# Fitting a minibinder to a bacterial HEAT repeat protein

How does a small protein grip a surface crowded with charges? This site on a bacterial HEAT repeat protein mixes lysines and arginines with acidic and aromatic side chains. Burying a charged group means stripping away its water, a cost that new interactions must repay.

The target sequence: MNEYIKSLEQEFSLIKSGFKEEEKRALDDYKSNDKEYVKKLAFLSYESKVYQVRMYGVFLFGYLSDDSDILTFMRDEVSKDDNWRVQEVLAKAFDEYCKNKGYENSISVIDEWLRSDNLNTRRAVTEGLRIWTSRPYFKENPREAIKRIAPLKEDTSEYVRKSVGNALRDISRKFPELISEELKTWNLETREIKQVYKLASRFVVE

The starting binder, 78 residues long: MTVVDLADSYADNAKDPELEALFDQIDALKDSDDPGDKARRRELMEQFLEAAEAFLDERGPEVSDYVDIVDAFDEEYS

The two are predicted to dock like this:
Amino acid sequence: MNEYIKSLEQEFSLIKSGFKEEEKRALDDYKSNDKEYVKKLAFLSYESKVYQVRMYGVFLFGYLSDDSDILTFMRDEVSKDDNWRVQEVLAKAFDEYCKNKGYENSISVIDEWLRSDNLNTRRAVTEGLRIWTSRPYFKENPREAIKRIAPLKEDTSEYVRKSVGNALRDISRKFPELISEELKTWNLETREIKQVYKLASRFVVE
Amino acid sequence: MTVVDLADSYADNAKDPELEALFDQIDALKDSDDPGDKARRRELMEQFLEAAEAFLDERGPEVSDYVDIVDAFDEEYS
């Protein structure tokens, strides 16, 4: 296993951009091996100093996230990673969890992560489920998406606020009236909420 | 959204001269069916993604559409 991870470090360190090579390898290894082996591989890969190998590990965590230890590790430990690319993959891995469990069945975990003190945990939800209204459950229940996204319009983190603004913008393409209704309730006193408003309103004023 | 639409939005949100210049070159070729222009546009999109990552490395996560652009690029040029 350590020799395989060393080979991944050599191969993946040459990747200049994106995440598709890491994602494809993780999916292939997940499908080709038993879950106990893949769980060990994921945790050992996440110890790597090579961020692309940590990204690969987080993709594996997403596929294994029906394991509560892995879901907890994603929430509490992956969210502490300083690498922004790893945080993008965490968001994608959270969506993988929701897809596999079912989006309606994931509501309690969605709400829990949105309440986290960790900004990367909150952002993994707002970003990971984008475009929210293309996801099962939320496409028939767009108000349930807005209800969860909009309260973070004044999040202390700009990283979270930009995700919120973009998520509301996405929804406004199909449901401009619902986003207009939400935006009318906002008090535009702060720079922070004005930034989110600018993103969210891009397609509402046609 | 097309990969060109996502790149336009990303460059506009970033307000970065390099990203804007790359987008303008991509946009100039967007409607061509010429194989050489399609190859050049793909090359410019690769440069755009590298520049977007460099911008994020320097400025922190200023733009949140990164996953969407990568997925759209892979879908179009895979």

All structures and changes in binding described here are computed predictions, not measurements. Each variant is built on the best design so far, called the template, and compared with it.

## The near end of helix 4

If D68W is made, is the result a stronger or weaker binder? Stronger, by prediction. The binder's Asp68 forms a salt bridge with the target's Arg130, whereas tryptophan rests against that arginine. Helix 1 of the binder also picks up contacts, from Asp8 to target Arg202 and from Ser9 to target Arg169. The benefit could come from adding the ring or from removing the carboxylate. D68W is carried forward.

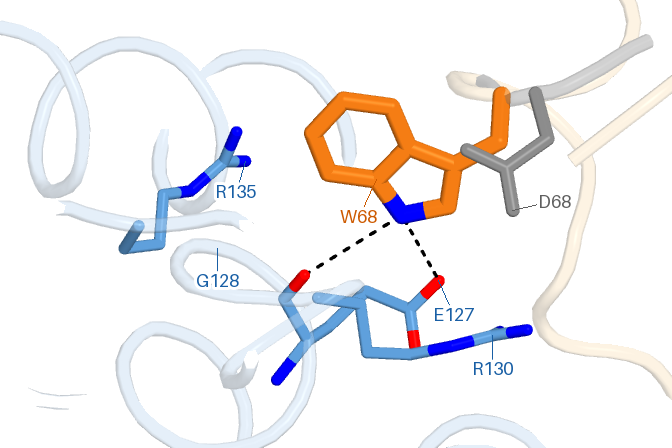
D68W, with the old side chain in gray, the new one in orange, and target residues including Glu127 and Arg130 in blue. The close-ups each come from a single predicted structure, whose polar contacts are dashed; a bond that most other predictions lack is treated as absent in the text.

How does A72Y compare with the template? It is predicted to fall far short. The binder's Ala72 has no lasting contact with the target, yet with tyrosine there the binder cannot be placed reliably. A large ring may disturb how helix 4 sits, though no contact shows this. Alanine stays.

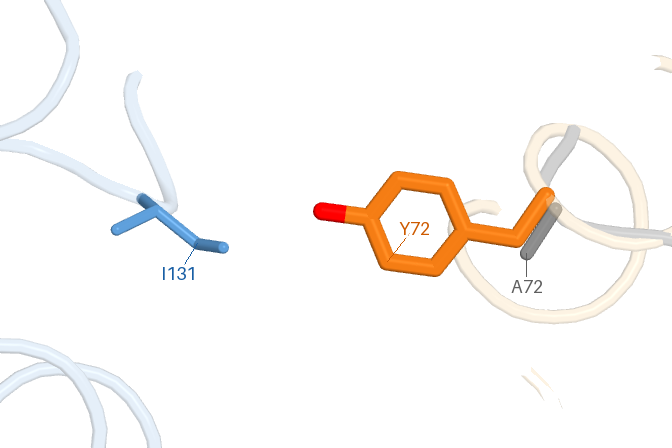
A72Y, shown with the target's Ile131.

## The loop before helix 4 and its flanking helices

Is the D8P+E62Q+D65G version a better binder than the template? Yes, it is predicted to be far better. In the binder's loop, Asp65 pairs with target Arg130 and hydrogen-bonds to Asn166, but also lies near the negative Glu127. Glycine removes that charge and bonds to Glu127 through its backbone. Binder Gln62 keeps the backbone hydrogen bond to target Lys162, while Pro8 in helix 1 gives up a salt bridge to target Arg202 and only grazes Arg169.

Relief of repulsion in a more pliable loop is a plausible explanation, although no substitution is tested alone here. All three enter the template.

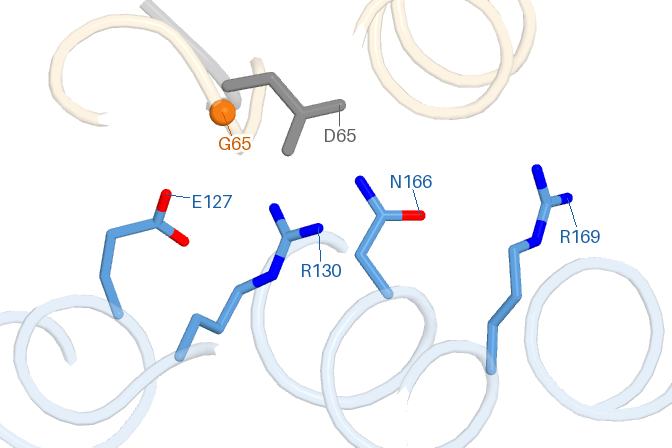
D65G among the target's Glu127, Arg130, Asn166 and Arg169.

Is it true that N13W+E53N+V67I binds more poorly than the template? Yes, much more poorly in the prediction. Binder Asn13 hydrogen-bonds with the target's Lys162 and Asn166, whereas tryptophan finds no stable partner. Binder Asn53 trades a salt bridge with target Arg85 for a hydrogen bond and loses the bond to the Gly18 backbone. Binder Ile67 adds packing against target Lys92. The polar losses may outweigh that gain, and the variant is set aside.

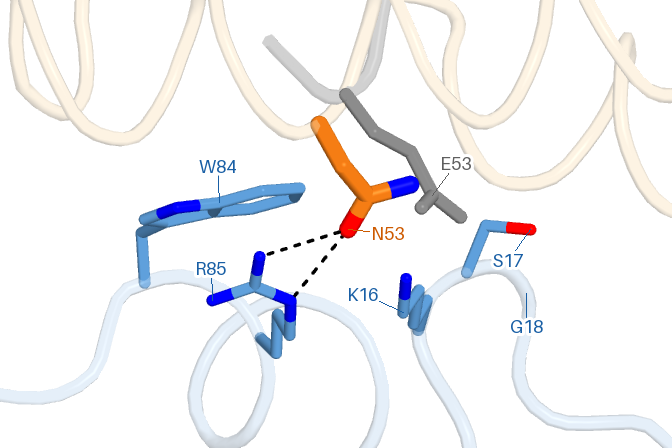
E53N beside the target's Ser17, Gly18, Trp84 and Arg85.

Would E53Q+G65T+V67F compromise the binder's hold? Yes, it is expected to do so severely. No trustworthy arrangement of the complex emerges, so the new contacts are unknown. On the binder, Gln53 lacks the charge that pairs with target Arg85, Thr65 restricts a backbone that bonds to target Glu127, and Phe67 brings bulk where valine meets target Phe19 and Glu88. Any of these might contribute, and none is kept.

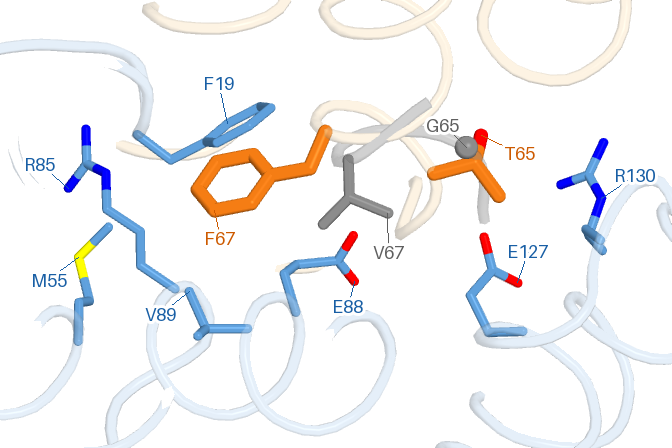
G65T+V67F, with the target's Phe19, Glu88, Glu127 and Arg130.

How does A72Y fare against the present template, with its altered loop? It is predicted to do far worse. Neither alanine nor tyrosine at this position engages the target steadily. Contacts shift elsewhere: binder Ser64 loses its backbone bond to target Asn166, and binder Trp68 exchanges target Lys92 for Arg130. The same outcome on two templates suggests an indirect cost of the larger side chain, so Ala72 remains.

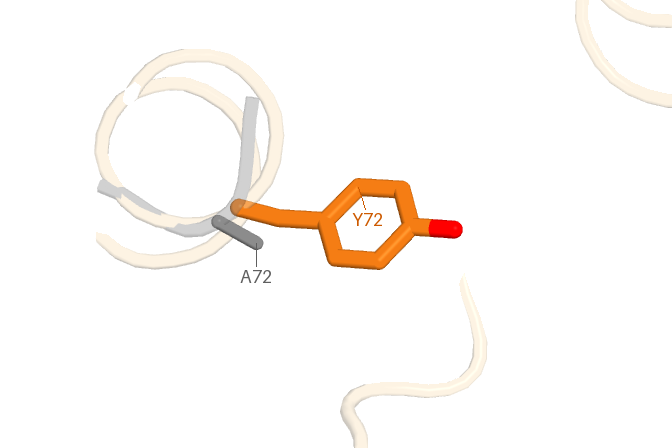
A72Y, with no target residue near enough to be drawn.

Would S64P+G65D+D71A make a stronger or weaker binder? Much weaker, according to the prediction, which leaves the binder's placement uncertain. In the template, Ser64 hydrogen-bonds to the target's Glu127, Arg130 and Asn166, and Asp71 pairs with the target's Lys20 and Lys92. Proline removes the hydroxyl, alanine removes the charge, and Asp65 could restore repulsion with Glu127. These possible costs cannot be separated, and the template stands.

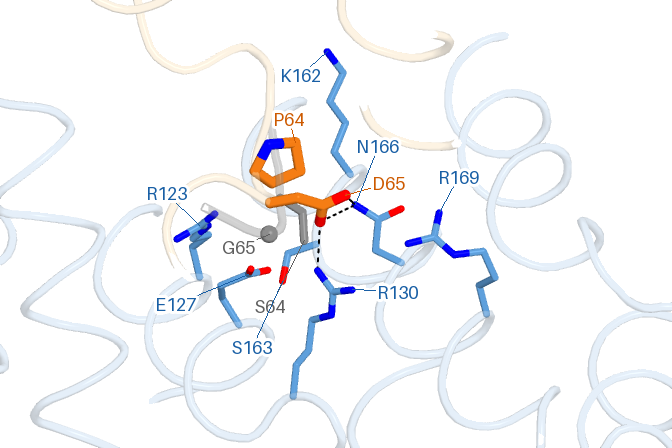
S64P+G65D, with target residues including Arg123, Glu127, Arg130 and Asn166.

## Helices 4 and 1

Does D74I outperform, match or underperform the template? It is predicted to underperform by a wide margin. Aspartate and isoleucine at binder position 74 both lie against the target's Lys20, and the only loss is a backbone bond from binder Ser64 to target Asn166. The contacts explain little, but a greasy, branched side chain may be poorly suited beside lysine. Asp74 stays.

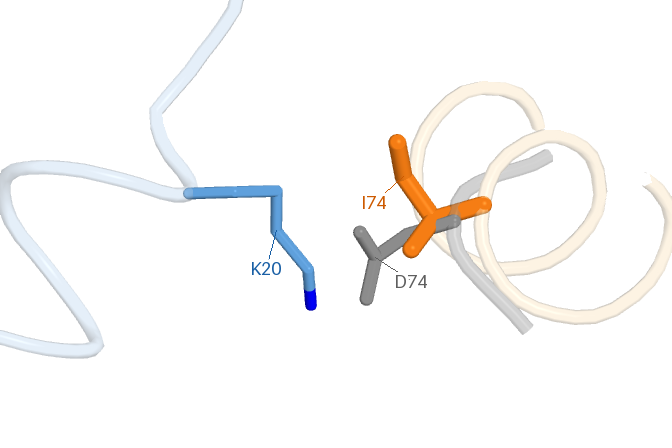
D74I next to the target's Lys20.

Is the P8D version a better binder than the template? Yes, it is modelled as the better one. Where proline merely brushes the target's Arg169, the binder's restored Asp8 forms salt bridges with Arg169 and Arg173. An acid probably suits this basic patch, and removing proline may also steady helix 1. This suggests that the earlier triple variant owes its advantage to one or both loop substitutions. Asp8 joins the template.

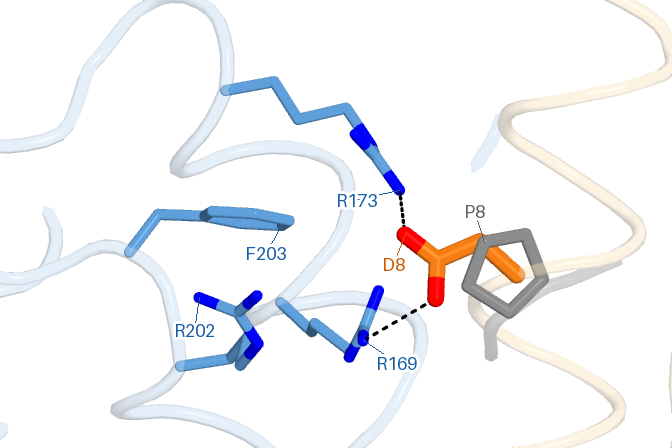
P8D with the target's Arg169, Arg173, Arg202 and Phe203.

Does W68S bind more poorly than the template? No, predicted binding is comparable. Binder Trp68 now lies against the target's Ala91, Lys92, Asp95, Glu127 and Ile131, while serine scarcely reaches Arg130. The contacts do not explain why losing so much packing costs so little. Perhaps the earlier gain at this position comes mainly from removing aspartate. The template retains tryptophan.

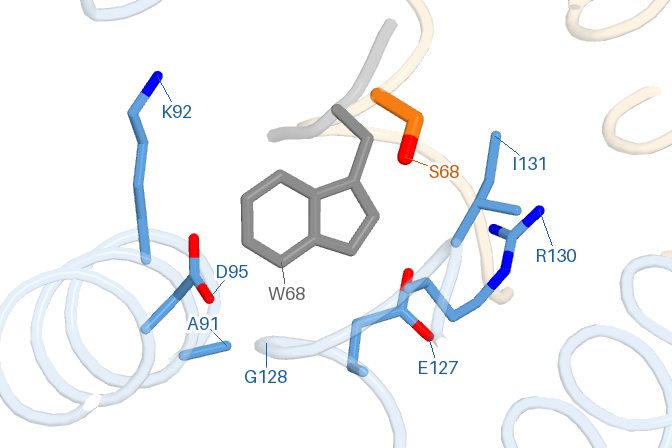
W68S with target residues including Ala91, Lys92, Asp95, Glu127 and Ile131.

Would S9E loosen the binder's hold? That is unlikely, as the computed hold stays about the same. Binder Ser9 hydrogen-bonds to the target's Asn166, Arg169 and Asp170. Glutamate still bonds to Asn166 and reaches target Arg130 for a salt bridge, but brings its charge near Asp170. Gains and costs may cancel, and serine is kept.

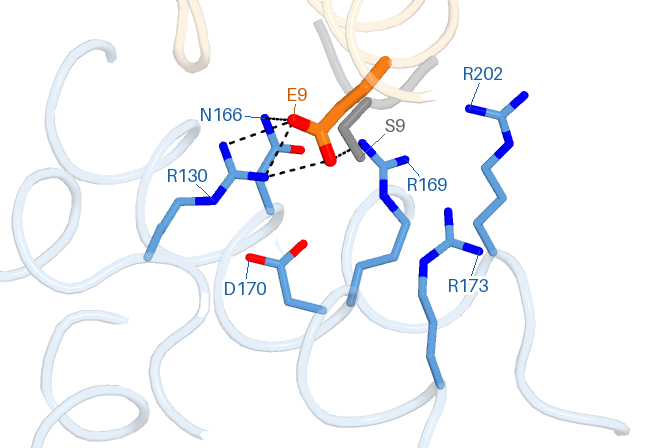
S9E among the target's Arg130, Asn166, Arg169 and Asp170.

With N13D+D16N+D71E, is the binder stronger or weaker? It is predicted to be weaker. Binder Asp13 gains a salt bridge to target Lys162 but loses asparagine's hydrogen bonds to that residue, including those involving backbone. Binder position 16 stays out of steady contact, and Glu71 keeps the bridges to target Lys20 and Lys92 while losing touch with Phe19. The missing amide donor or the longer acid could be responsible. The template is unchanged.

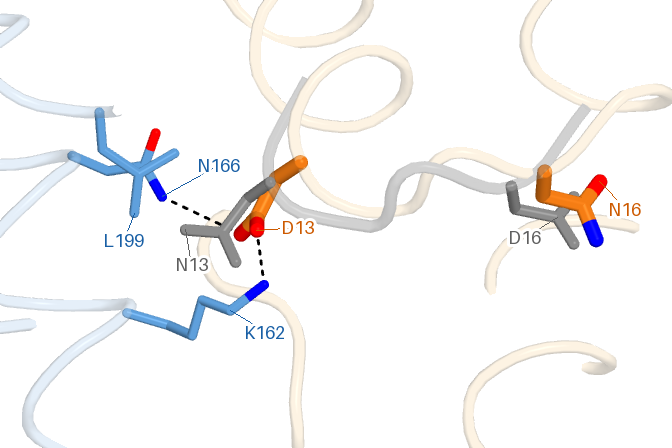
N13D+D16N, with the target's Lys162, Asn166 and Leu199.

How does D74E measure up to the template? It is expected to roughly match it. The binder's glutamate leans on target Lys20 just as aspartate does. Set beside the isoleucine result, this suggests that charge or polarity matters more here than exact length. Aspartate is retained.

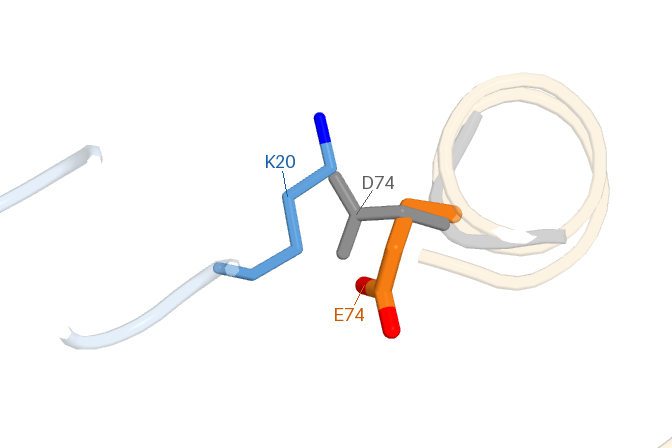
D74E beside the target's Lys20.

Is D5N a better binder than the template? No, the prediction puts them on a par. Binder Asp5 has a salt bridge and a backbone hydrogen bond to target Arg173, and asparagine keeps only the packing against it. The bridge may be dispensable because binder Asp8 also pairs with that arginine. Asp5 stays.

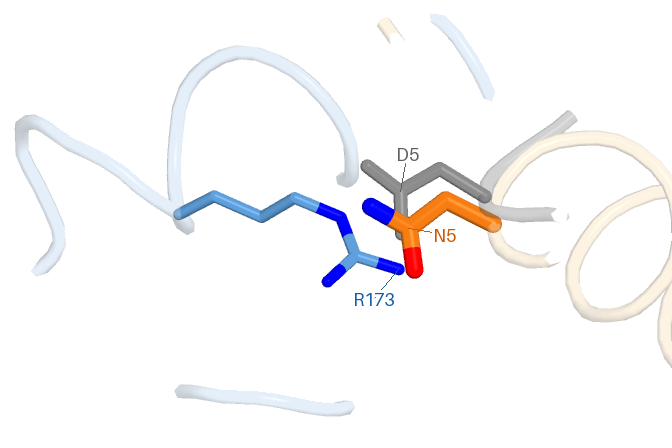
D5N beside the target's Arg173.

Is it true that D8R+V70L+D74A binds more poorly? Yes, the predicted loss is large. Binder Arg8 replaces the salt bridges to target Arg169 and Arg173 with a positive charge near Arg173. Binder Leu70 touches only target Phe19, where valine also meets Gly18 and Lys20, and binder Ala74 hardly reaches Lys20. Repulsion and looser packing may both contribute, and none of these substitutions is adopted.

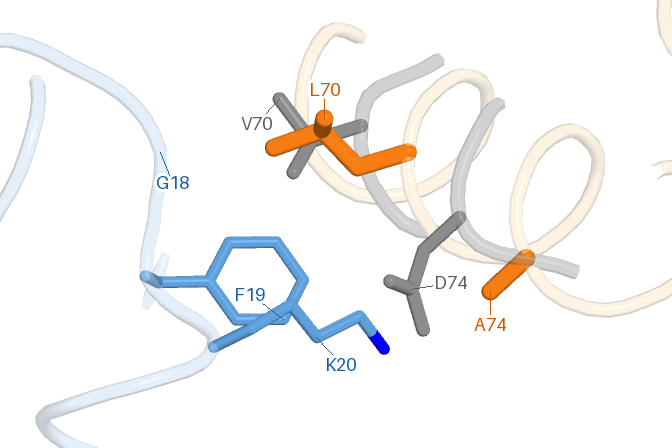
V70L+D74A with the target's Gly18, Phe19 and Lys20.

## Helix 3

Would E53S compromise the hold on the target? Probably not, since the modelled hold is about the same. The binder's serine still touches target Trp84 but gives up glutamate's hydrogen bonds to Ser17 and the Gly18 backbone. Those bonds appear to add little on this template, which cautions against blaming position 53 for the earlier combined variants. Glu53 is kept.

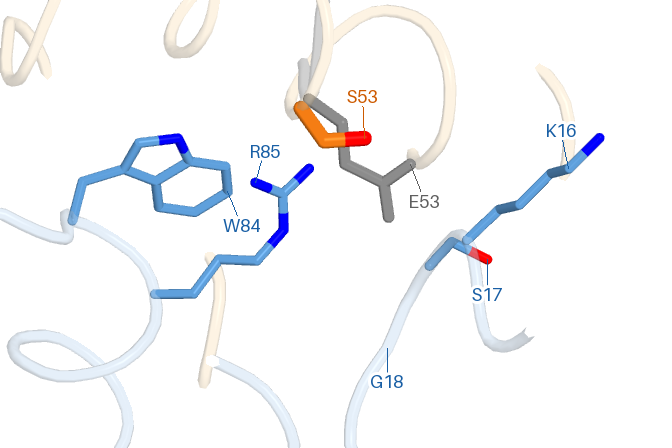
E53S with the target's Ser17, Gly18, Trp84 and Arg85.

## The whole interface

The best design overall is the starting binder with E62Q+D65G+D68W, and it is predicted to bind far better than the start.

Its sequence: MTVVDLADSYADNAKDPELEALFDQIDALKDSDDPGDKARRRELMEQFLEAAEAFLDERGPQVSGYVWIVDAFDEEYS

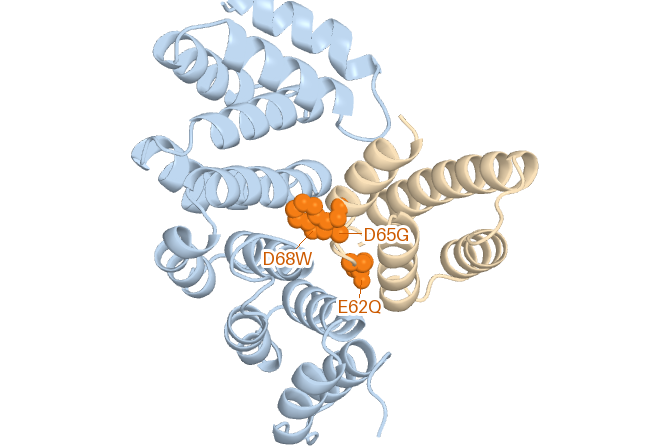
The final complex, with the target in pale blue, the binder in pale orange, and side chains that differ from the start as orange spheres.

What does this target want from a binder? On helix 1, the predictions favor aspartate at position 8, facing the target's Arg169 and Arg173. Less directly, they favor Asn13, which hydrogen-bonds to target Lys162 and Asn166. In the loop they favor Gln62 together with Gly65, whose backbone bonds to target Glu88 and Glu127, alongside a small polar Ser64.

On helix 4, the favored pattern is compact valines at 67 and 70 against target Phe19, aspartate at 71 between target Lys20 and Lys92, and either acid at 74. The evidence for the loop and for positions 13, 67, 70 and 71 comes only from combined substitutions. Binder Leu56, Asp57 and Tyr66 meet target Trp84 but are never varied, while positions 5, 9, 53 and 68 each tolerate an alternative.

The predictions argue against tyrosine at 72, isoleucine at 74 and proline at 8, and more tentatively against a positive charge at 8 or an acid at 65 or 68. On this mixed surface, they favor choosing each charge for all of its neighbors, since a salt bridge alone does not assure a gain.